# Antibody substitutions at a basic surface of a RelE/ParE family toxin

An arginine projects from a strand of the target, a type II toxin-antitoxin system RelE/ParE family toxin from Alteromonadaceae, where a hydrophobic patch meets a lysine-rich surface. The binder facing it is an antibody Fv. Every structure here is modelled, and every effect on binding comes from calculation rather than experiment.

Target sequence: MLPIHIQVKAKDDLKKILMHSVEEWGLERAERYYDDLTAGIASIADNPQIGFARDDIKAGYRQLAVEKHAVFYRVTKSKIHIIRILHERMLKSGHL

Starting design: VH: EVQLVESGGGLVQPGGSLRLSCAASGFTLSNYDIHWVRQAPGKGLEWVGLIDQSLGGIIYDPKFQDRATISADNSKNTAYLQMNSLRAEDTAVYYCAREDNDPLIYWGQGTLVTVSS VL: DIQMTQSPSSLSASVGDRVTITCRASRDIDDVLNWYQQKPGKAPKVLIYYADDLEEGVPSRFSGSGSGTDYTLTISSLQPEDFATYYCLQIEDLPLTFGQGTKVEIK

Predicted structure:
């Protein structure tokens, strides 16, 4: 299985998601969401082609819905790179 | 082929503002992350922030969050760094750099900002 | 923030010498580290990415090694064109942070 590398922008996305979730839902619920989200991201290693192609954004990009977020990633020979983790509403608003 | 050219530097008084430009050629700006990095005279390199137009987002080093604005104009293929409330310690050469799967791969040659009364 | 401590801050060496520069991260950065060369009046140039991957066109006398918190750039046989300042950069977490730099001077 290819290792998953969470790129710096995606790490920042995760930190903001956790902070926002704690403020909105409290710690216990936010931690459960975070765990579900990161577990869903980790599962991409089992099937790297599970997301749909987003070459319209950049060649080789794929998108997968995980919980309430869209996970953008690409697969190289050596790694699966998690590029961004954006709330599904951000995709609808055109704030990509 | 890939080129980045910074401009807009110069002498500015403390408390002033300045907007730096990063003109890109050989690639479409909106498809790549653009970073800003600065270097005070005789000192090391310091990351300021980035703009990601592909998936959206602007991220700053917290030190600059209140005073810096990164933006872009795709019709001019140019990224910008606006710095406000300038201080003497903001005197530096400012670089823009493009990612190529890793940050900071293609660099411009820099533009000097001098903050002096 | 991840702090990068680079050493030495400067060194003097002769052509043909083996030169070693180190960076220590304040926490594990999982090999997500680049090395840059900067000559006076010029922008930095990437030499090595991901700790040990040599950029195309960079001479094979340059090599990177290390893991966890400790990383090393080695120049196996110093050449006249290698006199420059060298920086490491961690890309494991934001903000991106550089080492302080190592100036390599000719003896």
């Amino acid at each position: 299985m290819l290792p998953i590398h969470i790129q710096v922008k995606a790490k920042d996305d995760l930190k903001k998601i956790l902070m926002h979730s704690v403020e909105e839902w409290g710690l216990e619920r936010a931690e459960r969401y975070y765990d579900d989200l990161t577990a869903g991201i980790a599962s991409i290693a089992d099937n790297p082609q599970i997301g749909f192609a987003r070459d319209d954004i950049k060649a080789g990009y794929r998108q997968l819905a995980v919980e309430k977020h869209a996970v953008f990633y690409r697969v190289t020979k050596s790694k699966i790179h998690i590029i961004r983790i954006l709330h599904e509403r951000m995709l609808k608003s055109g704030h990509l | 082929e890939v080129q980045l050219v910074e401009s807009g530097g110069g002498l500015v008084q403390p408390g002033g503002s300045l907007r730096l430009s990063c003109a890109a050629s050989g690639f479409t700006l909106s498809n790549y992350d653009i970073h800003w990095v600065r270097q005070a005279p005789g000192k090391g390199l310091e990351w300021v922030g980035l703009i990601d137009q592909s998936l959206g987002g602007i991220i700053y080093d917290p030190k600059f969050q209140d005073r810096a604005t990164i933006s872009a104009d795709n019709s001019k293929n140019t990224a910008y760094l606006q710095m406000n409330s300038l201080r003497a310690e903001d005197t530096a050469v400012y670089y823009c750099a493009r990612e190529d799967n890793d940050p900071l791969i293609y660099w411009g040659q820099g533009t000097l900002v001098t903050v002096s009364s | 923030d991840i702090q990068m401590t680079q050493s030495p801050s400067s060194l003097s060496a002769s052509v043909g010498d083996r030169v070693t520069i180190t960076c220590r991260a304040s926490r594990d950065i999982d090999d997500v580290l680049n090395w840059y060369q900067q000559k006076p009046g010029k922008a930095p140039k990437v030499l090595i990415y991901y700790a040990d991957d040599l950029e195309e066109g960079v001479p094979s006398r340059f090599s990177g090694s290390g893991s966890g918190t400790d990383y090393t750039l080695t120049i196996s046989s110093l050449q006249p064109e290698d006199f420059a300042t060298y920086y490491c950069l961690q890309i494991e977490d934001l903000p991106l942070t550089f080492g302080q730099g190592t100036k390599v001077e000719i003896k």

Numbering is sequential along each chain and follows no antibody scheme. Initially, that arginine, target Arg84, pairs with heavy-chain Asp52, while heavy-chain Leu55 covers the neighbouring patch. Heavy-chain Asp33 and Asp52 share target Lys9, and the third light-chain loop lies against the target helix spanning Val8 to Lys15. Each design is built on the running best and compared with it.

## Heavy-chain Asn31Asp/Asn101Asp and light-chain Val32Asn

Heavy-chain Asn31 grazes target Lys58, heavy-chain Asn101 hydrogen-bonds to target Arg74, and light-chain Val32 rests on target His5. The three substitutions together are predicted to be beneficial and become the running best.

Asp101 forms a salt bridge with Arg74, makes a backbone hydrogen bond to target Gln7 and contacts target His81. Asp31 gains a backbone hydrogen bond to Lys58, whereas Asn32 only brushes the target. Added negative charge probably suits this basic surface, though no substitution is isolated.

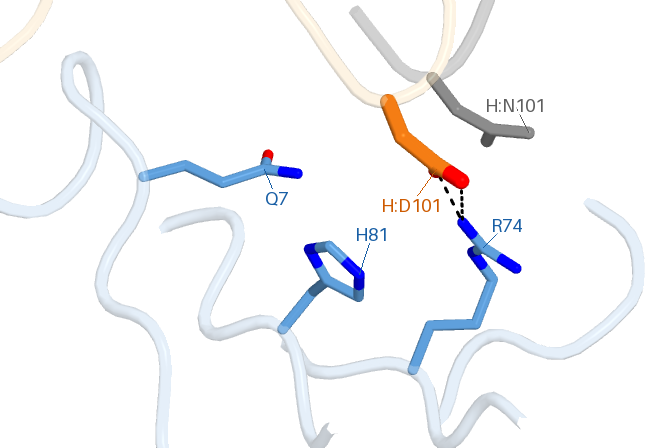
Heavy-chain Asn101Asp, with the old side chain gray, the new one orange, and target Gln7, Arg74 and His81 blue. Dashes in these pictures mark polar contacts in a single prediction; only those that persist from model to model count as bonds in the text.

## Light-chain Tyr50Trp/Leu94Tyr/Leu96Tyr

Larger aromatics replace light-chain Tyr50, which lies against target His5, and two leucines that cover target Val8. This design ranks far lower. It cannot be placed reliably, so its contacts are unknown, but crowding against the helix is plausible.

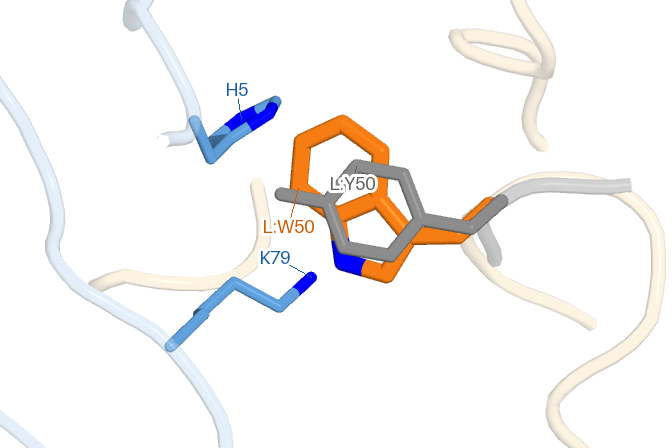
Light-chain Tyr50Trp, overlaid on the earlier pose beside target His5 and Lys79.

## Heavy-chain Gly56Arg and light-chain Asn32Arg

Arginines replace heavy-chain Gly56, whose backbone hydrogen-bonds to target Arg84, and light-chain Asn32, which skims target His5 and Lys11. The pair is predicted to weaken binding.

Arg32 hydrogen-bonds to His5, but the antibody shifts, breaking the salt bridge between heavy-chain Asp52 and Arg84 and parting light-chain Leu96 from target Val8. Long cationic side chains may be hard to accommodate among the target's own positive charges.

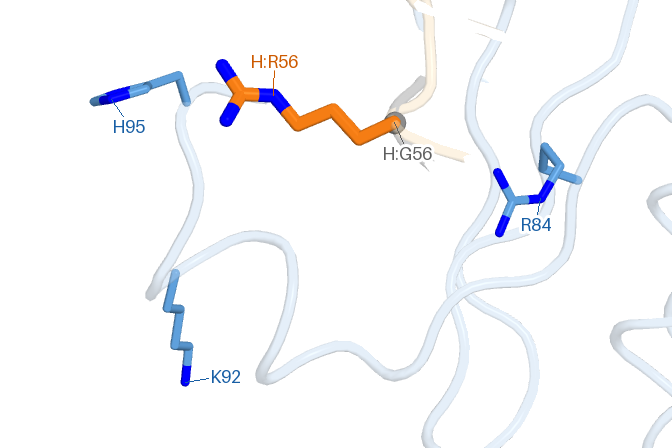
Heavy-chain Gly56Arg with target Arg84, Lys92 and His95.

## Heavy-chain Gly57His and light-chain Leu94Tyr

Heavy-chain Gly57 has no persistent target contact, while light-chain Leu94 sits against target Val8 and Asp12. Introducing rings at both gives a much poorer predicted binder, with no dependable binding geometry. The recurrence of Leu94Tyr suggests that tyrosine fits badly there, although the histidine could also contribute.

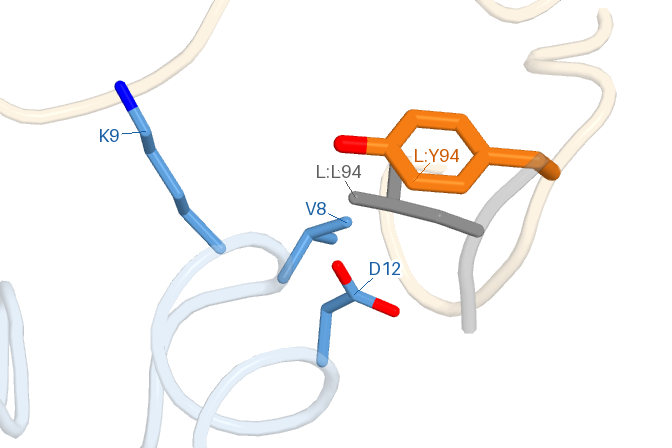
Light-chain Leu94Tyr with target Val8, Lys9 and Asp12.

## Heavy-chain Asp31Trp/Gly56Asn

Heavy-chain Asp31 and Gly56 make backbone hydrogen bonds to target Lys58 and Arg84, respectively. Their replacement is predicted to be strongly deleterious. The complex is too uncertain to reveal why; lost charge, added bulk and reduced backbone freedom are all possibilities.

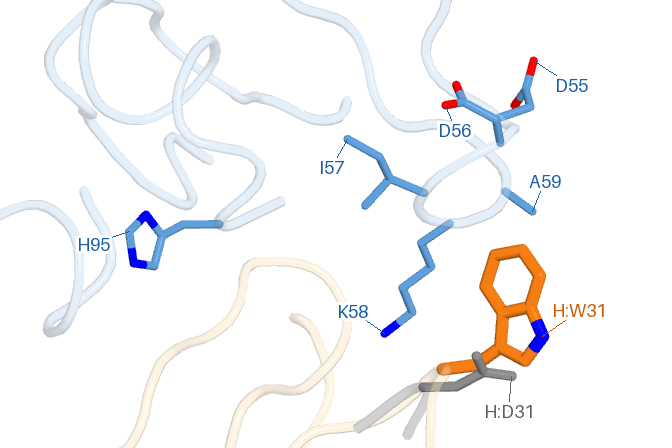
Heavy-chain Asp31Trp with target Asp56, Ile57, Lys58 and His95.

## Heavy-chain Asp33Tyr and light-chain Leu94Gly

Heavy-chain Asp33 forms a salt bridge with target Lys9, and light-chain Leu94 contacts target Val8 and Asp12. With tyrosine and glycine in their places, the design ranks much lower. No trustworthy pose emerges, perhaps because both a charge pair and a nonpolar contact with the same helix are removed.

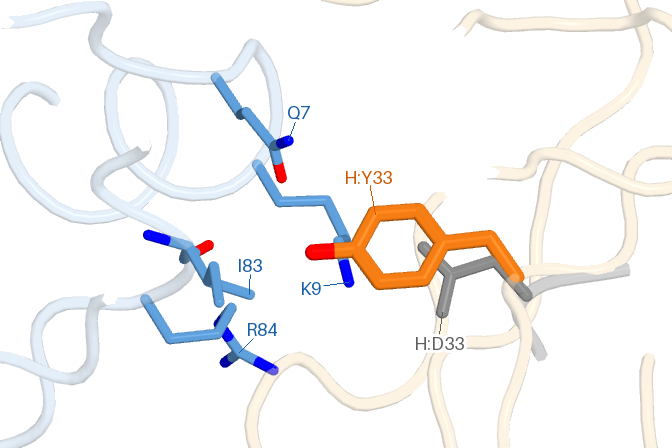
Heavy-chain Asp33Tyr, overlaid on the earlier pose beside target Gln7, Lys9, Ile83 and Arg84.

## Heavy-chain Ser54Ala/Leu55Phe

Heavy-chain Ser54 lightly touches the patch where Leu55 meets target Ile57, Tyr61, Phe72, Ile83 and Arg84. The double substitution is predicted to strengthen binding and is carried forward.

Phe55 keeps those contacts and reaches target Leu96, while Ala54 stays peripheral. Heavy-chain Tyr32 settles against target Lys58 and light-chain Asp53 pairs with target Lys79, although heavy-chain Gly56 loses its hydrogen bond. The broader ring may fill this partly aromatic patch better, but its contribution cannot be separated from the alanine's.

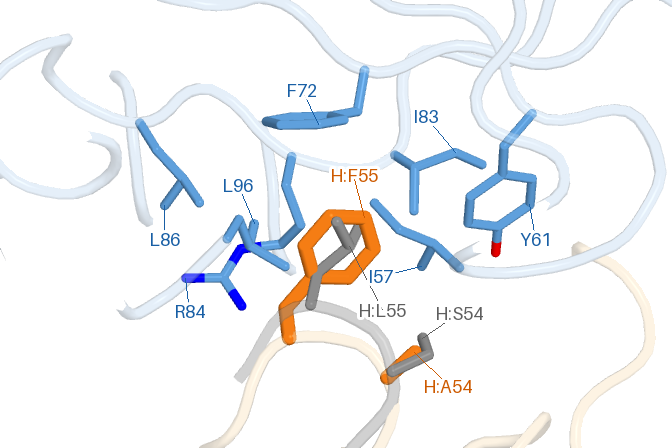
Heavy-chain Ser54Ala/Leu55Phe with target Ile57, Tyr61, Phe72, Ile83, Arg84 and Leu96.

## Heavy-chain Asp31Asn and light-chain Glu92Ile/Leu96Met

Heavy-chain Asp31 bonds through its backbone to target Lys58, light-chain Glu92 pairs with target Lys11, and light-chain Leu96 touches target Val8. Changing all three is predicted to be harmful.

Ile92 and Met96 preserve the packing, but the Lys11 salt bridge disappears and Asn31 merely grazes Lys58. Removing two acids near lysines is the likeliest cost.

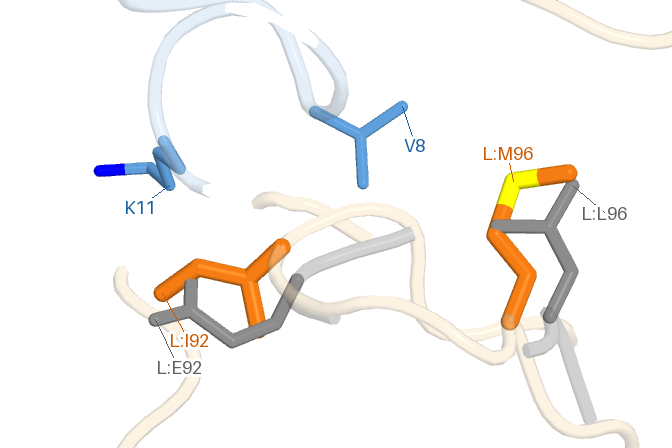
Light-chain Glu92Ile/Leu96Met with target Val8 and Lys11.

## Heavy-chain Phe55Leu and light-chain Asn32Asp

Heavy-chain Phe55, on the hydrophobic patch, reverts to leucine, and light-chain Asn32, at the fringe of target His5 and Lys11, becomes acidic. The result is a poorer predicted binder.

Leu55 reaches the same target residues, and Asp32 gains a hydrogen bond to His5 and a salt bridge with Lys11. However, light-chain Asp53 loses its pairing with target Lys79. That loss, or thinner coverage of the patch, may outweigh the gains.

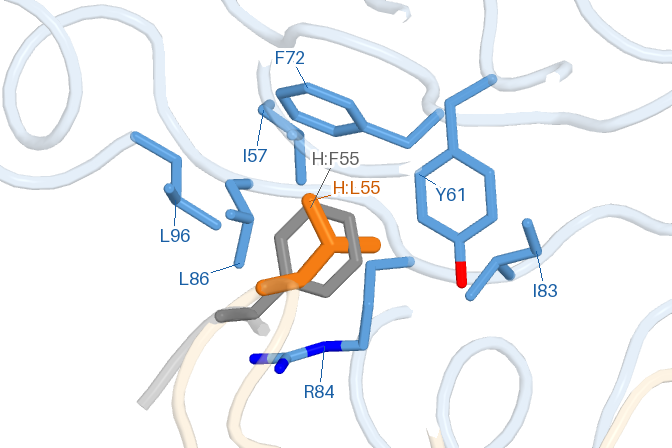
Heavy-chain Phe55Leu with target Ile57, Tyr61, Phe72, Ile83, Arg84 and Leu86.

## Light-chain Tyr50Leu/Glu92Lys/Leu94Asn

Light-chain Tyr50 contacts target His5, Glu92 pairs with target Lys11, and Leu94 lies on target Val8 and Asp12. This combination is predicted to weaken binding greatly.

Leu50 still meets His5, and Asn94 adds a hydrogen bond to Asp12, but Lys92 now places a positive charge beside Lys11. Turning attraction into repulsion probably explains part of the decline.

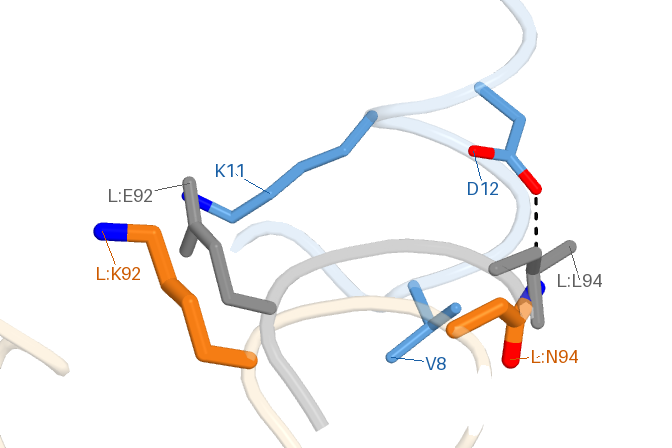
Light-chain Glu92Lys/Leu94Asn with target Val8, Lys11 and Asp12.

## Heavy-chain Phe55Leu/Asp101Ser

Smaller residues replace heavy-chain Phe55 on the patch and Asp101, which engages target Gln7, Arg74 and His81. The design ranks far below the running best.

Ser101 retains the backbone bond to Gln7 but loses the Arg74 salt bridge and the His81 contact. Because the earlier design containing Phe55Leu falls less steeply, losing the carboxylate probably adds to the penalty.

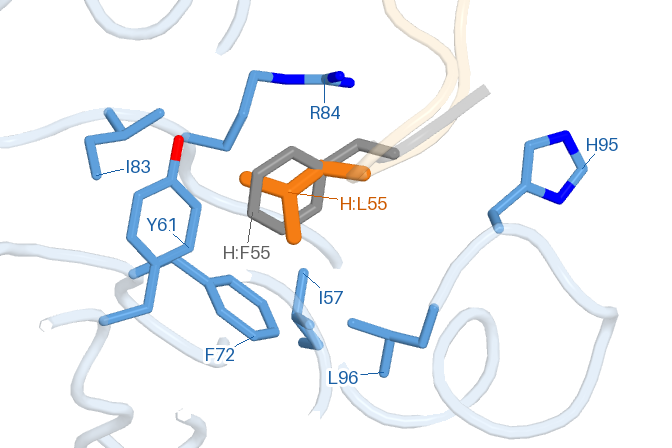
Heavy-chain Phe55Leu with target Ile57, Tyr61, Phe72, Arg84 and His95.

## Heavy-chain Glu99Asp/Pro103Val

In the third heavy-chain loop, Glu99 forms a salt bridge with target Lys58 and Pro103 skims target Val8. Substituting both is predicted to be helpful, and this design becomes the running best.

Neither new residue contacts the target steadily. Instead, heavy-chain Asp102 now lies against target Gln7 and hydrogen-bonds to the backbone of Val8, while heavy-chain Ile59 meets target Lys9. The benefit seems indirect, possibly arising from a loop rearrangement that repays the lost salt bridge.

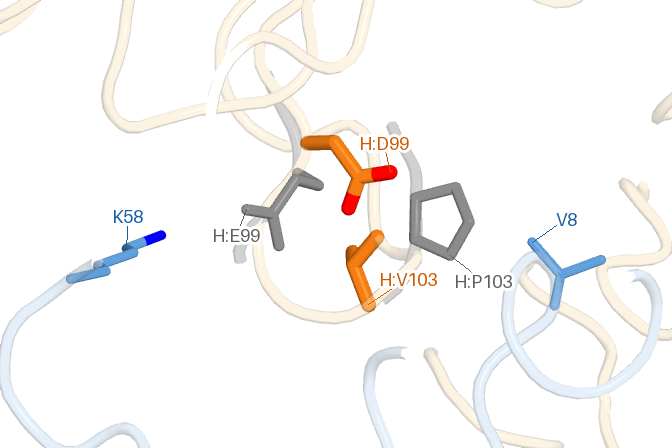
Heavy-chain Glu99Asp/Pro103Val with target Val8 and Lys58.

## Heavy-chain Asp101Asn and light-chain Asn32Val

Starting residues return in place of heavy-chain Asp101, paired with target Arg74, and light-chain Asn32, marginally touching target His5 and Lys11. The reversion is predicted to be highly deleterious.

Asn101 keeps the contacts with target Gln7 and His81, and Val32 regains packing against His5, but the salt bridge is gone. Since asparagine resembles aspartate in shape, charge is the likely difference, though Val32 may share responsibility.

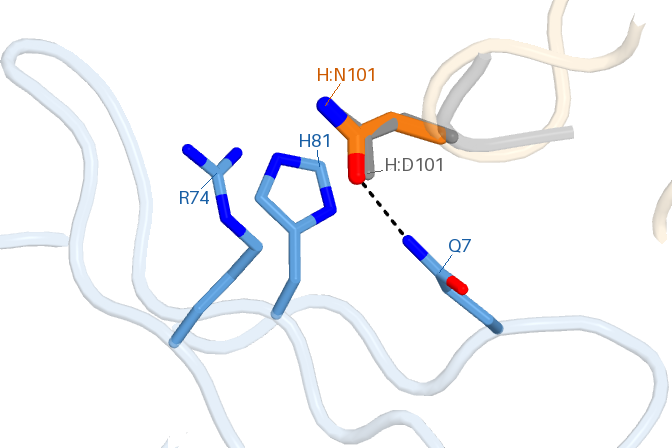
Heavy-chain Asp101Asn with target Gln7, Arg74 and His81.

## Heavy-chain Leu29Ile and light-chain Asp93Ser

Heavy-chain Leu29 makes no lasting target contact, whereas light-chain Asp93 forms a salt bridge with target Lys15. These substitutions are predicted to be neutral, and the running best is unchanged.

Ile29 remains out of contact, and Ser93 only brushes target Val8 and Lys15. The bridge may be worth little overall, perhaps because Asp93 can also lie near the like-charged target Asp12.

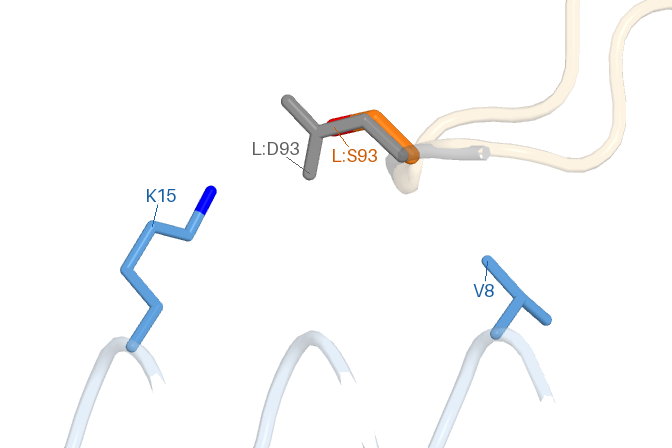
Light-chain Asp93Ser with target Val8 and Lys15.

## Heavy-chain Phe55Leu/Asp101Asn and light-chain Asn32Val

This design reverts heavy-chain Phe55 on the patch, heavy-chain Asp101 at target Arg74, and light-chain Asn32 near target His5. It is a far poorer predicted binder.

Leu55 still covers the patch and Val32 meets His5, but Asn101 offers Arg74 only a hydrogen bond, and heavy-chain Asp102 loses its hold on target Val8. New hydrogen bonds elsewhere apparently do not compensate.

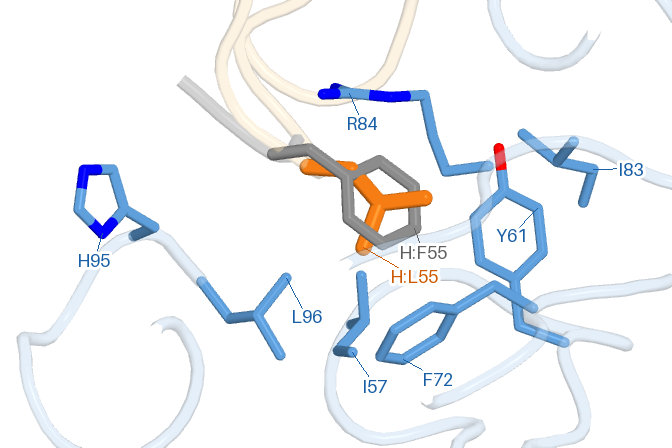
Heavy-chain Phe55Leu with target Ile57, Tyr61, Phe72, Ile83, Arg84 and Leu96.

## The accumulated substitutions

The overall best design carries heavy-chain Asn31Asp/Ser54Ala/Leu55Phe/Glu99Asp/Asn101Asp/Pro103Val and light-chain Val32Asn. It ranks far higher than the start, and its interface is predicted with confidence.

Final design: VH: EVQLVESGGGLVQPGGSLRLSCAASGFTLSDYDIHWVRQAPGKGLEWVGLIDQAFGGIIYDPKFQDRATISADNSKNTAYLQMNSLRAEDTAVYYCARDDDDVLIYWGQGTLVTVSS VL: DIQMTQSPSSLSASVGDRVTITCRASRDIDDNLNWYQQKPGKAPKVLIYYADDLEEGVPSRFSGSGSGTDYTLTISSLQPEDFATYYCLQIEDLPLTFGQGTKVEIK

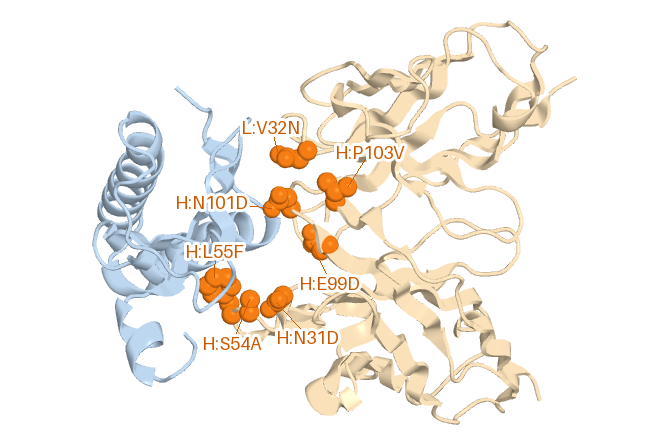
The final complex, with the target pale blue, the binder pale orange and side chains that differ from the start as orange spheres.

The predictions favor acidic side chains facing the target's basic ones. The best supported is heavy-chain Asp101 at target Arg74, since every design that removes it ranks far lower, albeit alongside other substitutions. Heavy-chain Asp33 and Asp52 serve target Lys9, Asp52 also serves target Arg84, and light-chain Glu92 serves target Lys11. The salt bridges to target Lys15 and Lys58 appear dispensable.

For packing, the predictions favor phenylalanine at heavy-chain position 55, against target Ile57, Tyr61, Phe72 and Ile83, and leucines at light-chain positions 94 and 96, against target Val8. Light-chain Tyr50 covers target His5, and the preferred third heavy-chain loop brings Asp102 to the backbone of target Val8.

On the evidence of combined substitutions, the changes to avoid are adding positive charge near the target's lysines and arginines, replacing heavy-chain Gly56 or Gly57, putting bulky aromatics against the target helix, and neutralizing the acid that faces target Arg74.